The target is a bacterial GTP pyrophosphokinase.

Target sequence: MSDLQRAIEIAVTAHRGQTRRDGTPYVLHPLRLMFSVESDNERIVAVLHDVVEDTSVSMDQLKSEGFTDEILAALALLTHDDGSSYEDYIDRIRPNPIARAVKLADLRDNSNLLEMPVLSEHDLTRAAKYHRAFMRLSEAT

Starting nanobody, numbered sequentially along the chain: QLQLVESGGGLVQAGGSMRLSCAASRNIADDRVGWHRQAPGKQRELVAKIYWQSTTYADSVKGRFTISRDNTKNTVYLQMNSLKVEDTAVYYCAALDKEEKETYWGQGTQVTVSS

Folding the sequences together gives this model.
């Protein structure tokens, strides 16, 4: 059975060489999410949440690592590579409590405008999109 | 907005090779770019994707297809070798802007593999 330490190892290796537009290592993002959520399952999902979407690691490889079906289901919901709209993607996440907690943390991390040296109209449009998604996921179910 | 234009499709005999190109209207070095295909009567499927140094291929094309990009030309390529009749499909280029979380699609290019 794979654990949080194994999830961290996979994420660090898989994201090697990836950076955000500001030049910082991409892996710092899933690590920040991992520290911002509460349960062990949430932390595992947070640190792995972009691995399938953004690396060559597959869902089948994560299954063979021994991660639970609950973790794999949340990771599948968080992976957005099927061409669906962003709104449909958010709506699919909403009913899964692990995926929802991780996506809320993800939106919070991606919406930190104070770390940006210059705000463009593009940045403001993106922030509004993230805010709408955050409010949608925060609605009482 | 991001515009994507596919080219390079056409008719090819089984066992042959073909290279598809996807030209982008802006720099896409930070985008996740993929090739998808849709055969008649089937759902669209991911064929290959590239993001930074990471590439992923569908099992049906591994070892035969290679995705690559030239960031100086804002272009992503799909080199298709050892083509089979089942590779016949419309091939679509798609780019995910990781900052916007929006996916942009091209109009598609037909690839037809004859026996």
């Amino acid at each position: 059975m794979s654990d949080l330490q194994r999830a961290i190892e996979i994420a660090v290796t898989a994201h090697r060489g990836q950076t955000r537009r500001d030049g910082t290592p991409y892996v710092l993002h899933p690590l920040r999410l991992m520290f911002s959520v509460e349960s062990d399952n949430e932390r595992i999902v947070a640190v792995l949440h972009d691995v399938v979407e953004d690396t060559s690691v597959s869902m089948d490889q994560l299954k063979s690592e021994g991660f639970t079906d609950e973790i794999l289901a949340a990771l599948a919901l968080l992976t957005h590579d099927d061409g669906s709209s962003y709104e449909d993607y958010i709506d699919r996440i909403r009913p899964n409590p692990i995926a929802r907690a991780v996506k809320l943390a993800d939106l919070r991390d991606n919406s930190n405008l104070l770390e940006m040296p210059v705000l463009s109209e593009h940045d403001l449009t993106r922030a509004a999109k993230y805010h709408r998604a955050f409010m949608r996921l925060s609605e009482a179910t | 907005q991001l515009q994507l234009v596919e080219s390079g499709g056409g008719l090819v005999q089984a066992g042959g090779s073909m290279r598809l190109s996807c030209a982008a209207s802006r720099n896409i070095a930070d985008d996740r770019v993929g090739w998808h295909r849709q055969a008649p009567g089937k759902q669209r499927e991911l064929v290959a994707k590239i993001y930074w140094q990471s590439t992923t291929y569908a099992d049906s094309v591994k070892g035969r297809f290679t995705i690559s990009r030239d960031n100086t030309k804002n272009t992503v390529y799909l080199q298709m070798n050892s083509l089979k009749v089942e590779d016949t499909a419309v091939y679509y280029c798609a780019a995910l802007d990781k900052e916007e979380k929006e996916t942009y699609w091209g109009q598609g290019t037909q690839v037809t593999v004859s026996s």

Every structure and every effect on binding described here comes from computation rather than experiment.

## Mutant E99L

The predicted affinity of the CDR3 mutant E99L decreases relative to the starting design. The glutamate rests against target R21, whereas the leucine cannot be placed reliably, so the contacts offer no firm explanation. The starting design remains the incumbent, the best design so far.

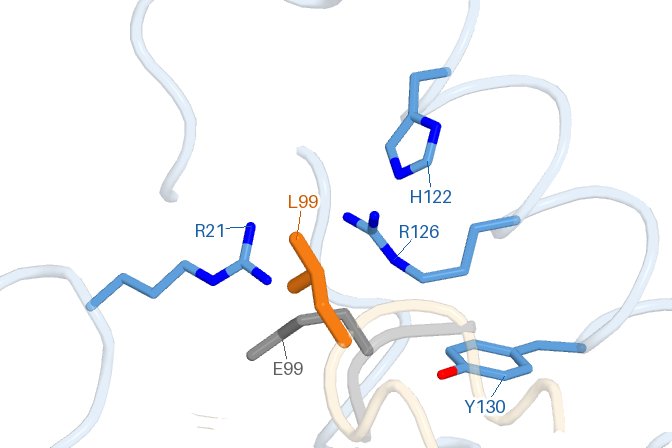
E99L near target R21, H122, R126 and Y130, with the old side chain gray, the new one orange and target residues blue. Throughout, dashed lines are the polar contacts of just the one model drawn; only those that persist from model to model count as bonds in the text.

## Mutant K101D

The likely effect of K101D, in CDR3, is that predicted binding gets stronger. The lysine only lies against target Y130. Aspartate keeps that contact, hydrogen-bonds to Y130 and engages target K129 through a salt bridge and a backbone hydrogen bond. Binder E100 also gains salt bridges to target R21 and R126, suggesting that this basic patch prefers an acidic loop. The mutant becomes the incumbent.

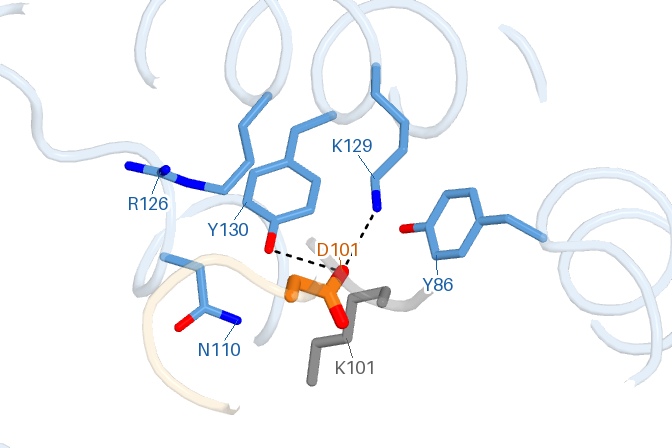
K101D among target Y86, N110, R126, K129 and Y130.

## Mutant W52Q, L96H, E99L

As a result of W52Q in CDR2 with L96H and E99L in CDR3, computed affinity increases. Binder Q52 preserves the tryptophan's contact with target Q18 and adds a hydrogen bond to the backbone of target T19. Binder L96 grazes target E53, while its replacement has no lasting partner.

Binder L99 gives up a hydrogen bond to the backbone of target R21, but lies against both R21 and R126 and makes a backbone hydrogen bond with target Y130. E99L is unfavorable alone in the starting design, so either its surroundings now suit it or the other substitutions outweigh it. All three are carried forward, with no individual credit.

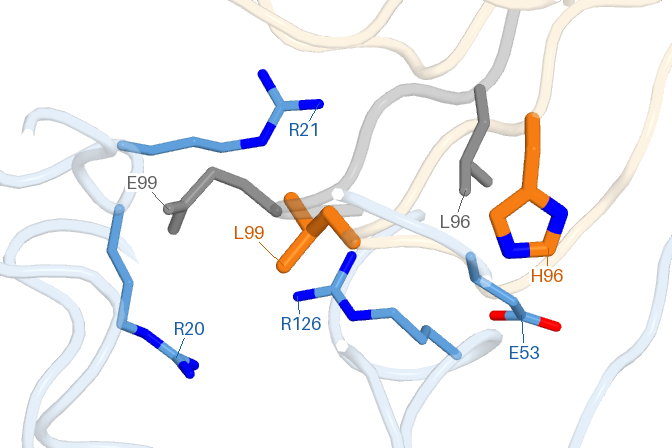
E99L and L96H with target R20, R21, E53 and R126.

## Mutant L99I

Against the target, the L99I form is predicted to perform worse than the incumbent. Isoleucine still meets target R21 but no longer packs against R126, and its backbone hydrogen bond moves from target Y130 to R126. Binder E100 and D101 each lose a salt bridge. Branching close to the backbone may disturb this stretch of CDR3.

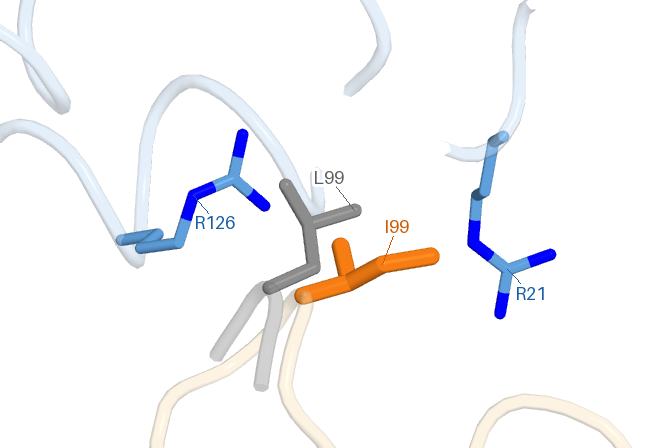
L99I beside target R21 and R126.

## Mutant R32Q

The modelled affinity of the CDR1 mutant R32Q decreases sharply. Arginine forms salt bridges with target E53 and D54. Glutamine still reaches both, hydrogen-bonding to the E53 backbone and to D54, but neutral hydrogen bonds appear to be a poor substitute for positive charge at this acidic pair.

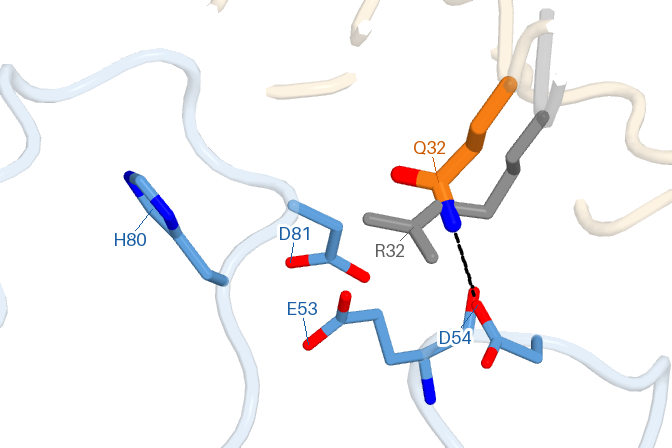
R32Q with target E53, D54, H80 and D81.

## Mutant R32H, K98L, L99Q

The expected effect of R32H in CDR1 with K98L and L99Q in CDR3 is much weaker binding. Histidine and leucine both touch target D54, but the salt bridges of binder R32 and K98 are gone. Binder Q99 turns to the backbone of target T19 and R21, and the nanobody shifts. Lost charge pairing is a plausible cause, although the three effects cannot be separated.

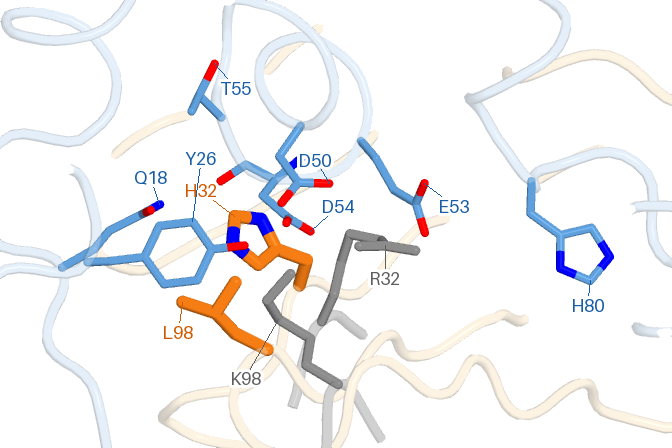
R32H and K98L near target Q18, Y26, E53 and D54.

## Mutant Q52L

As a result of Q52L in CDR2, predicted affinity falls steeply. Leucine retains the contact with target Q18, but its side chain cannot hydrogen-bond to the backbone of target T19. Binder S54, K98 and L99 lose hydrogen bonds too. The glutamine amide may help to seat more of the interface than its own site.

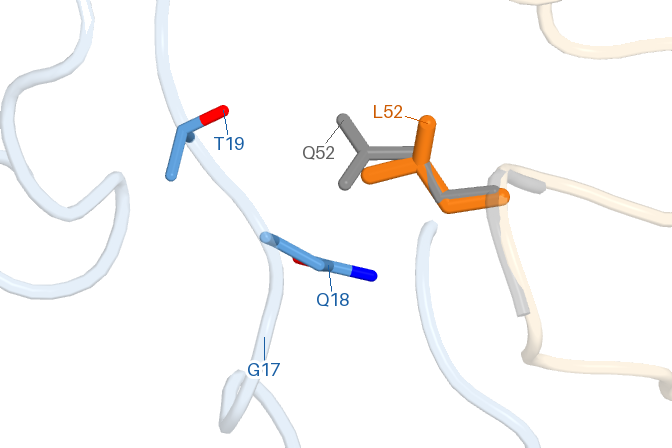
Q52L alongside target G17, Q18 and T19.

## Mutant Y51N, L99Q, E100Q

The form combining Y51N in CDR2 with L99Q and E100Q in CDR3 is predicted to perform far worse than the incumbent. Asparagine trades the tyrosine's packing against target Q18 and D54 for hydrogen bonds to the backbone of target V52 and E53. Binder Q99 retains only target R21, and binder Q100 only target H122, without the salt bridge to R126. The pose changes, and no single substitution can be blamed.

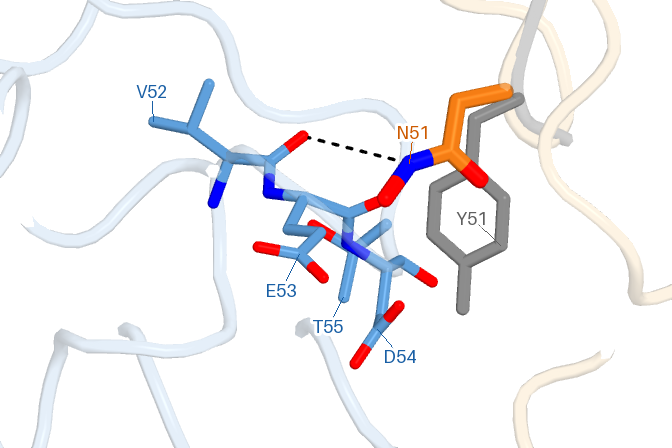
Y51N near target V52, E53, D54 and T55, with the old binder superimposed on the new pose.

## Mutant E102L

The computed affinity of the CDR3 mutant E102L decreases. Glutamate forms a salt bridge with target K129, which leucine merely brushes, and binder D101 also loses its bridge to target K103. Negative charge again seems useful along this part of the loop.

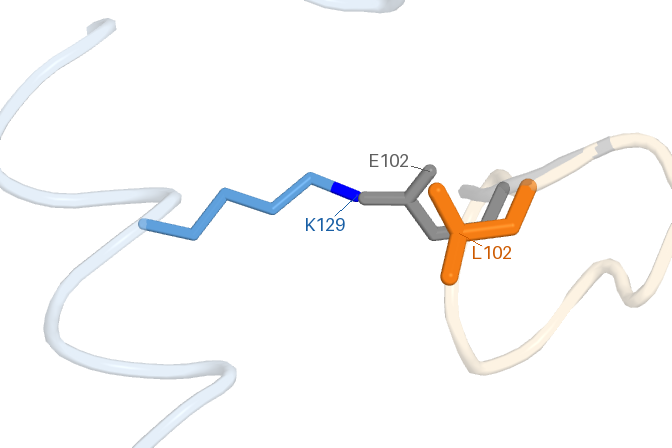
E102L next to target K129.

## Mutant K49Y

With K49Y in CDR2, binding is expected to get much weaker. Lysine hydrogen-bonds to the backbone of target V52 and E53, a task suited to a flexible chain ending in an ammonium group. The tyrosine's placement is uncertain, so a poor fit of its ring is only a conjecture.

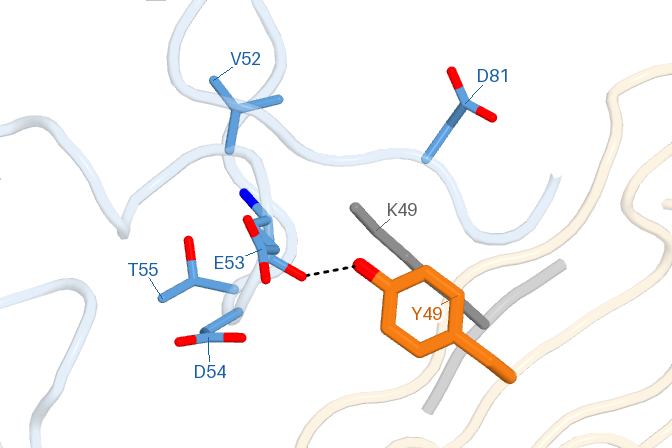
K49Y with target V52, E53, D54, T55 and D81.

## Mutant S54R

As a result of S54R in CDR2, modelled affinity decreases greatly. Serine hydrogen-bonds to target Q18 and sits against T55. Arginine reaches instead for the backbone of target A14 and R16, the nanobody moves, and binder Y51 and Q52 each lose an interaction. The site probably favors a short side chain.

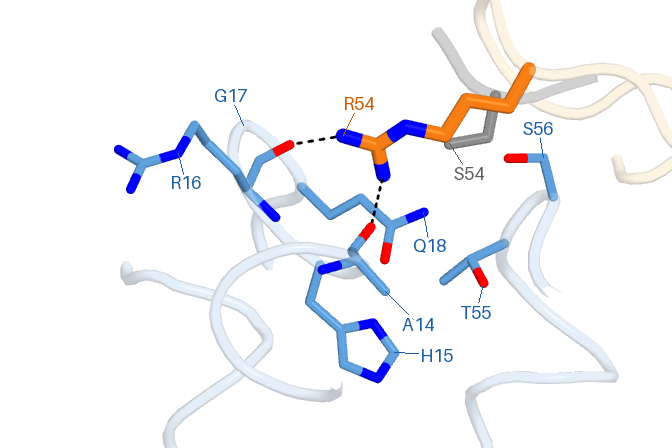
S54R near target A14, R16, Q18 and T55.

## Mutant R32I, Q53E, L99E

The form carrying R32I, Q53E and L99E, one in each CDR, is predicted to perform worse than the incumbent. Isoleucine touches target E53 without the arginine's salt bridges, and Q53E removes a hydrogen bond to the backbone of target G17. Binder E99 gains salt bridges to target R21 and R126. These may offset part of the cost, though the substitution is not isolated here.

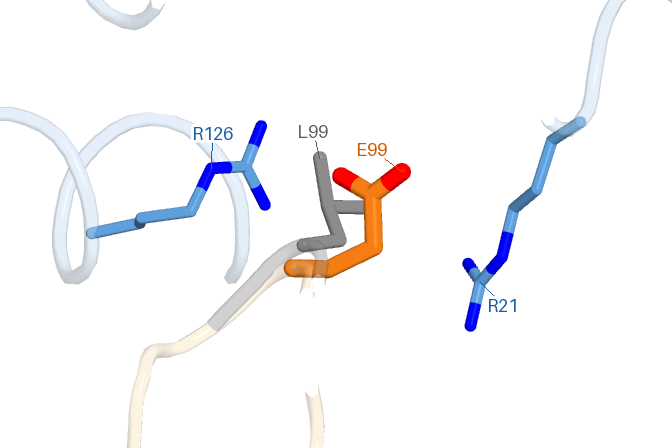
L99E with target R21 and R126.

## Mutant Y51A

The predicted affinity of the CDR2 mutant Y51A drops sharply. Tyrosine spans target Q18 and D54, whereas alanine reaches only D54. Binder S54 and T56 also lose hydrogen bonds, which suggests that the ring supports the surrounding loop.

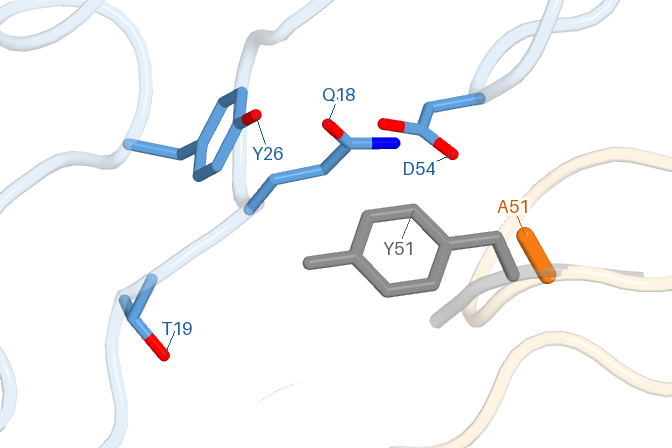
Y51A among target Q18, T19, Y26 and D54.

## Mutant R32Y

The expected effect of R32Y in CDR1 is that binding gets far weaker. Tyrosine lies against target E53, as arginine does, but can form no salt bridge with it or with target D54. Bulk apparently does not replace charge here.

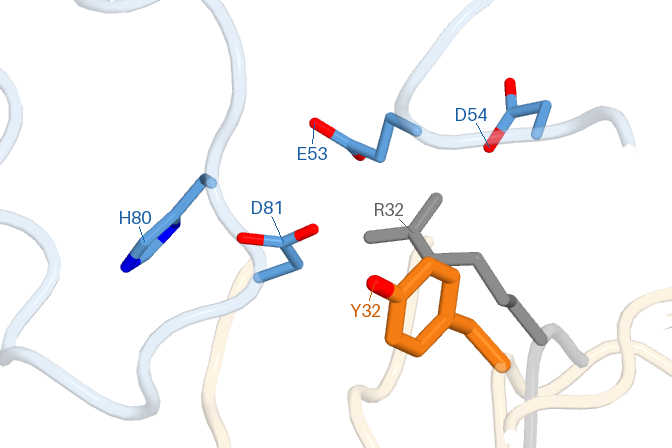
R32Y near target E53, D54, H80 and D81.

## Mutant Q52L, T56S, E100D

As a result of Q52L and T56S in CDR2 with E100D in CDR3, computed affinity decreases greatly. The CDR2 substitutions remove hydrogen bonds to the backbone of target T19 and T55. The shorter aspartate still touches target H122 but loses the salt bridge to R126. Since Q52L alone is very costly, the contribution of the other two is unclear.

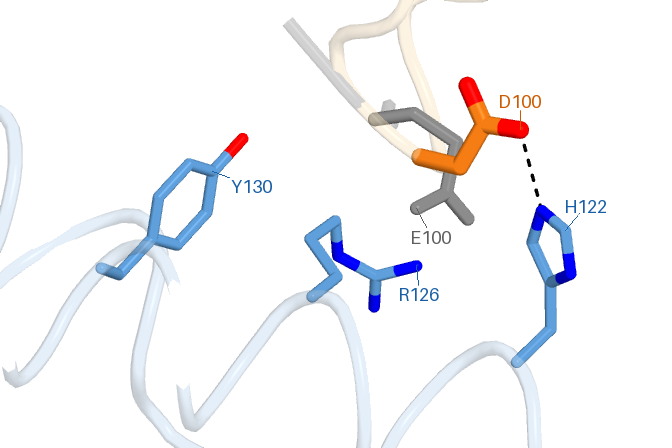
E100D with target H122, R126 and Y130.

## Mutant T56A

Against the target, the CDR2 mutant T56A is predicted to perform better than the incumbent. Threonine hydrogen-bonds to the backbone of target T55, while alanine only skims target T55 and S56. Binder K98 gains packing against target D54, but the contacts do not clearly explain the improvement. T56A is carried forward.

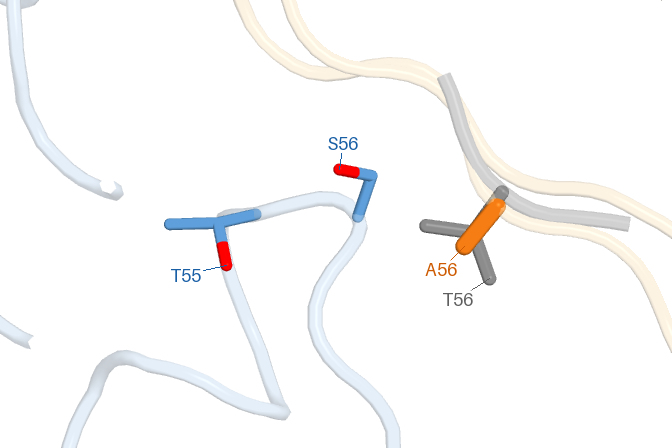
T56A beside target T55 and S56.

## Mutant Y51I

The modelled affinity of the CDR2 mutant Y51I falls far below that of the new incumbent. Like alanine, isoleucine keeps the contact with target D54 and loses Q18, and the hydrogen bond from binder S54 to target Q18 disappears. Hydrophobicity alone seems insufficient without the reach of the tyrosine ring.

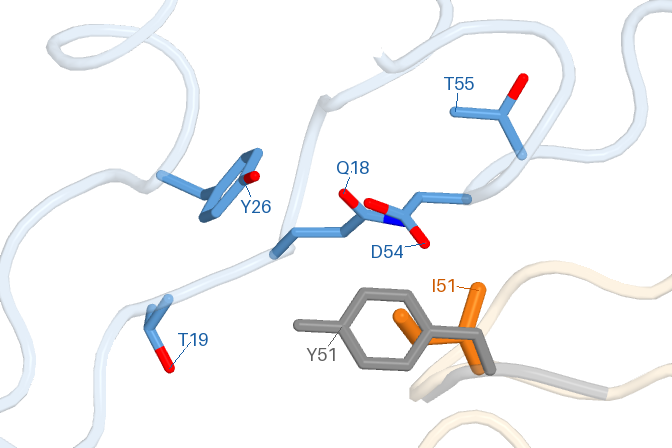
Y51I among target Q18, T19, Y26, D54 and T55.

## What the target favors

The best design carries W52Q, T56A, L96H, E99L and K101D, and is predicted to bind far better than the starting nanobody.

Final sequence: QLQLVESGGGLVQAGGSMRLSCAASRNIADDRVGWHRQAPGKQRELVAKIYQQSTAYADSVKGRFTISRDNTKNTVYLQMNSLKVEDTAVYYCAAHDKLEDETYWGQGTQVTVSS

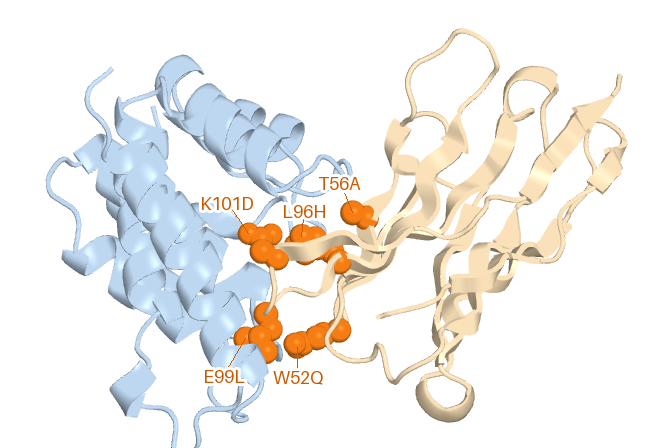
The final complex, with the target pale blue, the binder pale orange and side chains that differ from the start as orange spheres.

The predictions favor a binder whose charge changes from patch to patch. Around target E53 and D54 they call for long, positive side chains, supplied by binder R32, K49 and probably K98. Facing target K103, R126 and K129 they favor the acidic run of binder E100, D101 and E102, although E100 is never varied alone. Beside that run, leucine suits binder position 99 better than isoleucine.

Around target Q18 and T19, shape and hydrogen bonding appear to matter most. The favored binder residues are tyrosine at 51, glutamine at 52 and the small, polar serine at 54. At binder position 56, alanine is preferred to threonine despite the lost hydrogen bond.

The predictions argue against removing the charge at binder positions 32, 49 or 102, placing lysine at 101, replacing the ring at 51 with a smaller side chain, or introducing leucine at 52 or arginine at 54.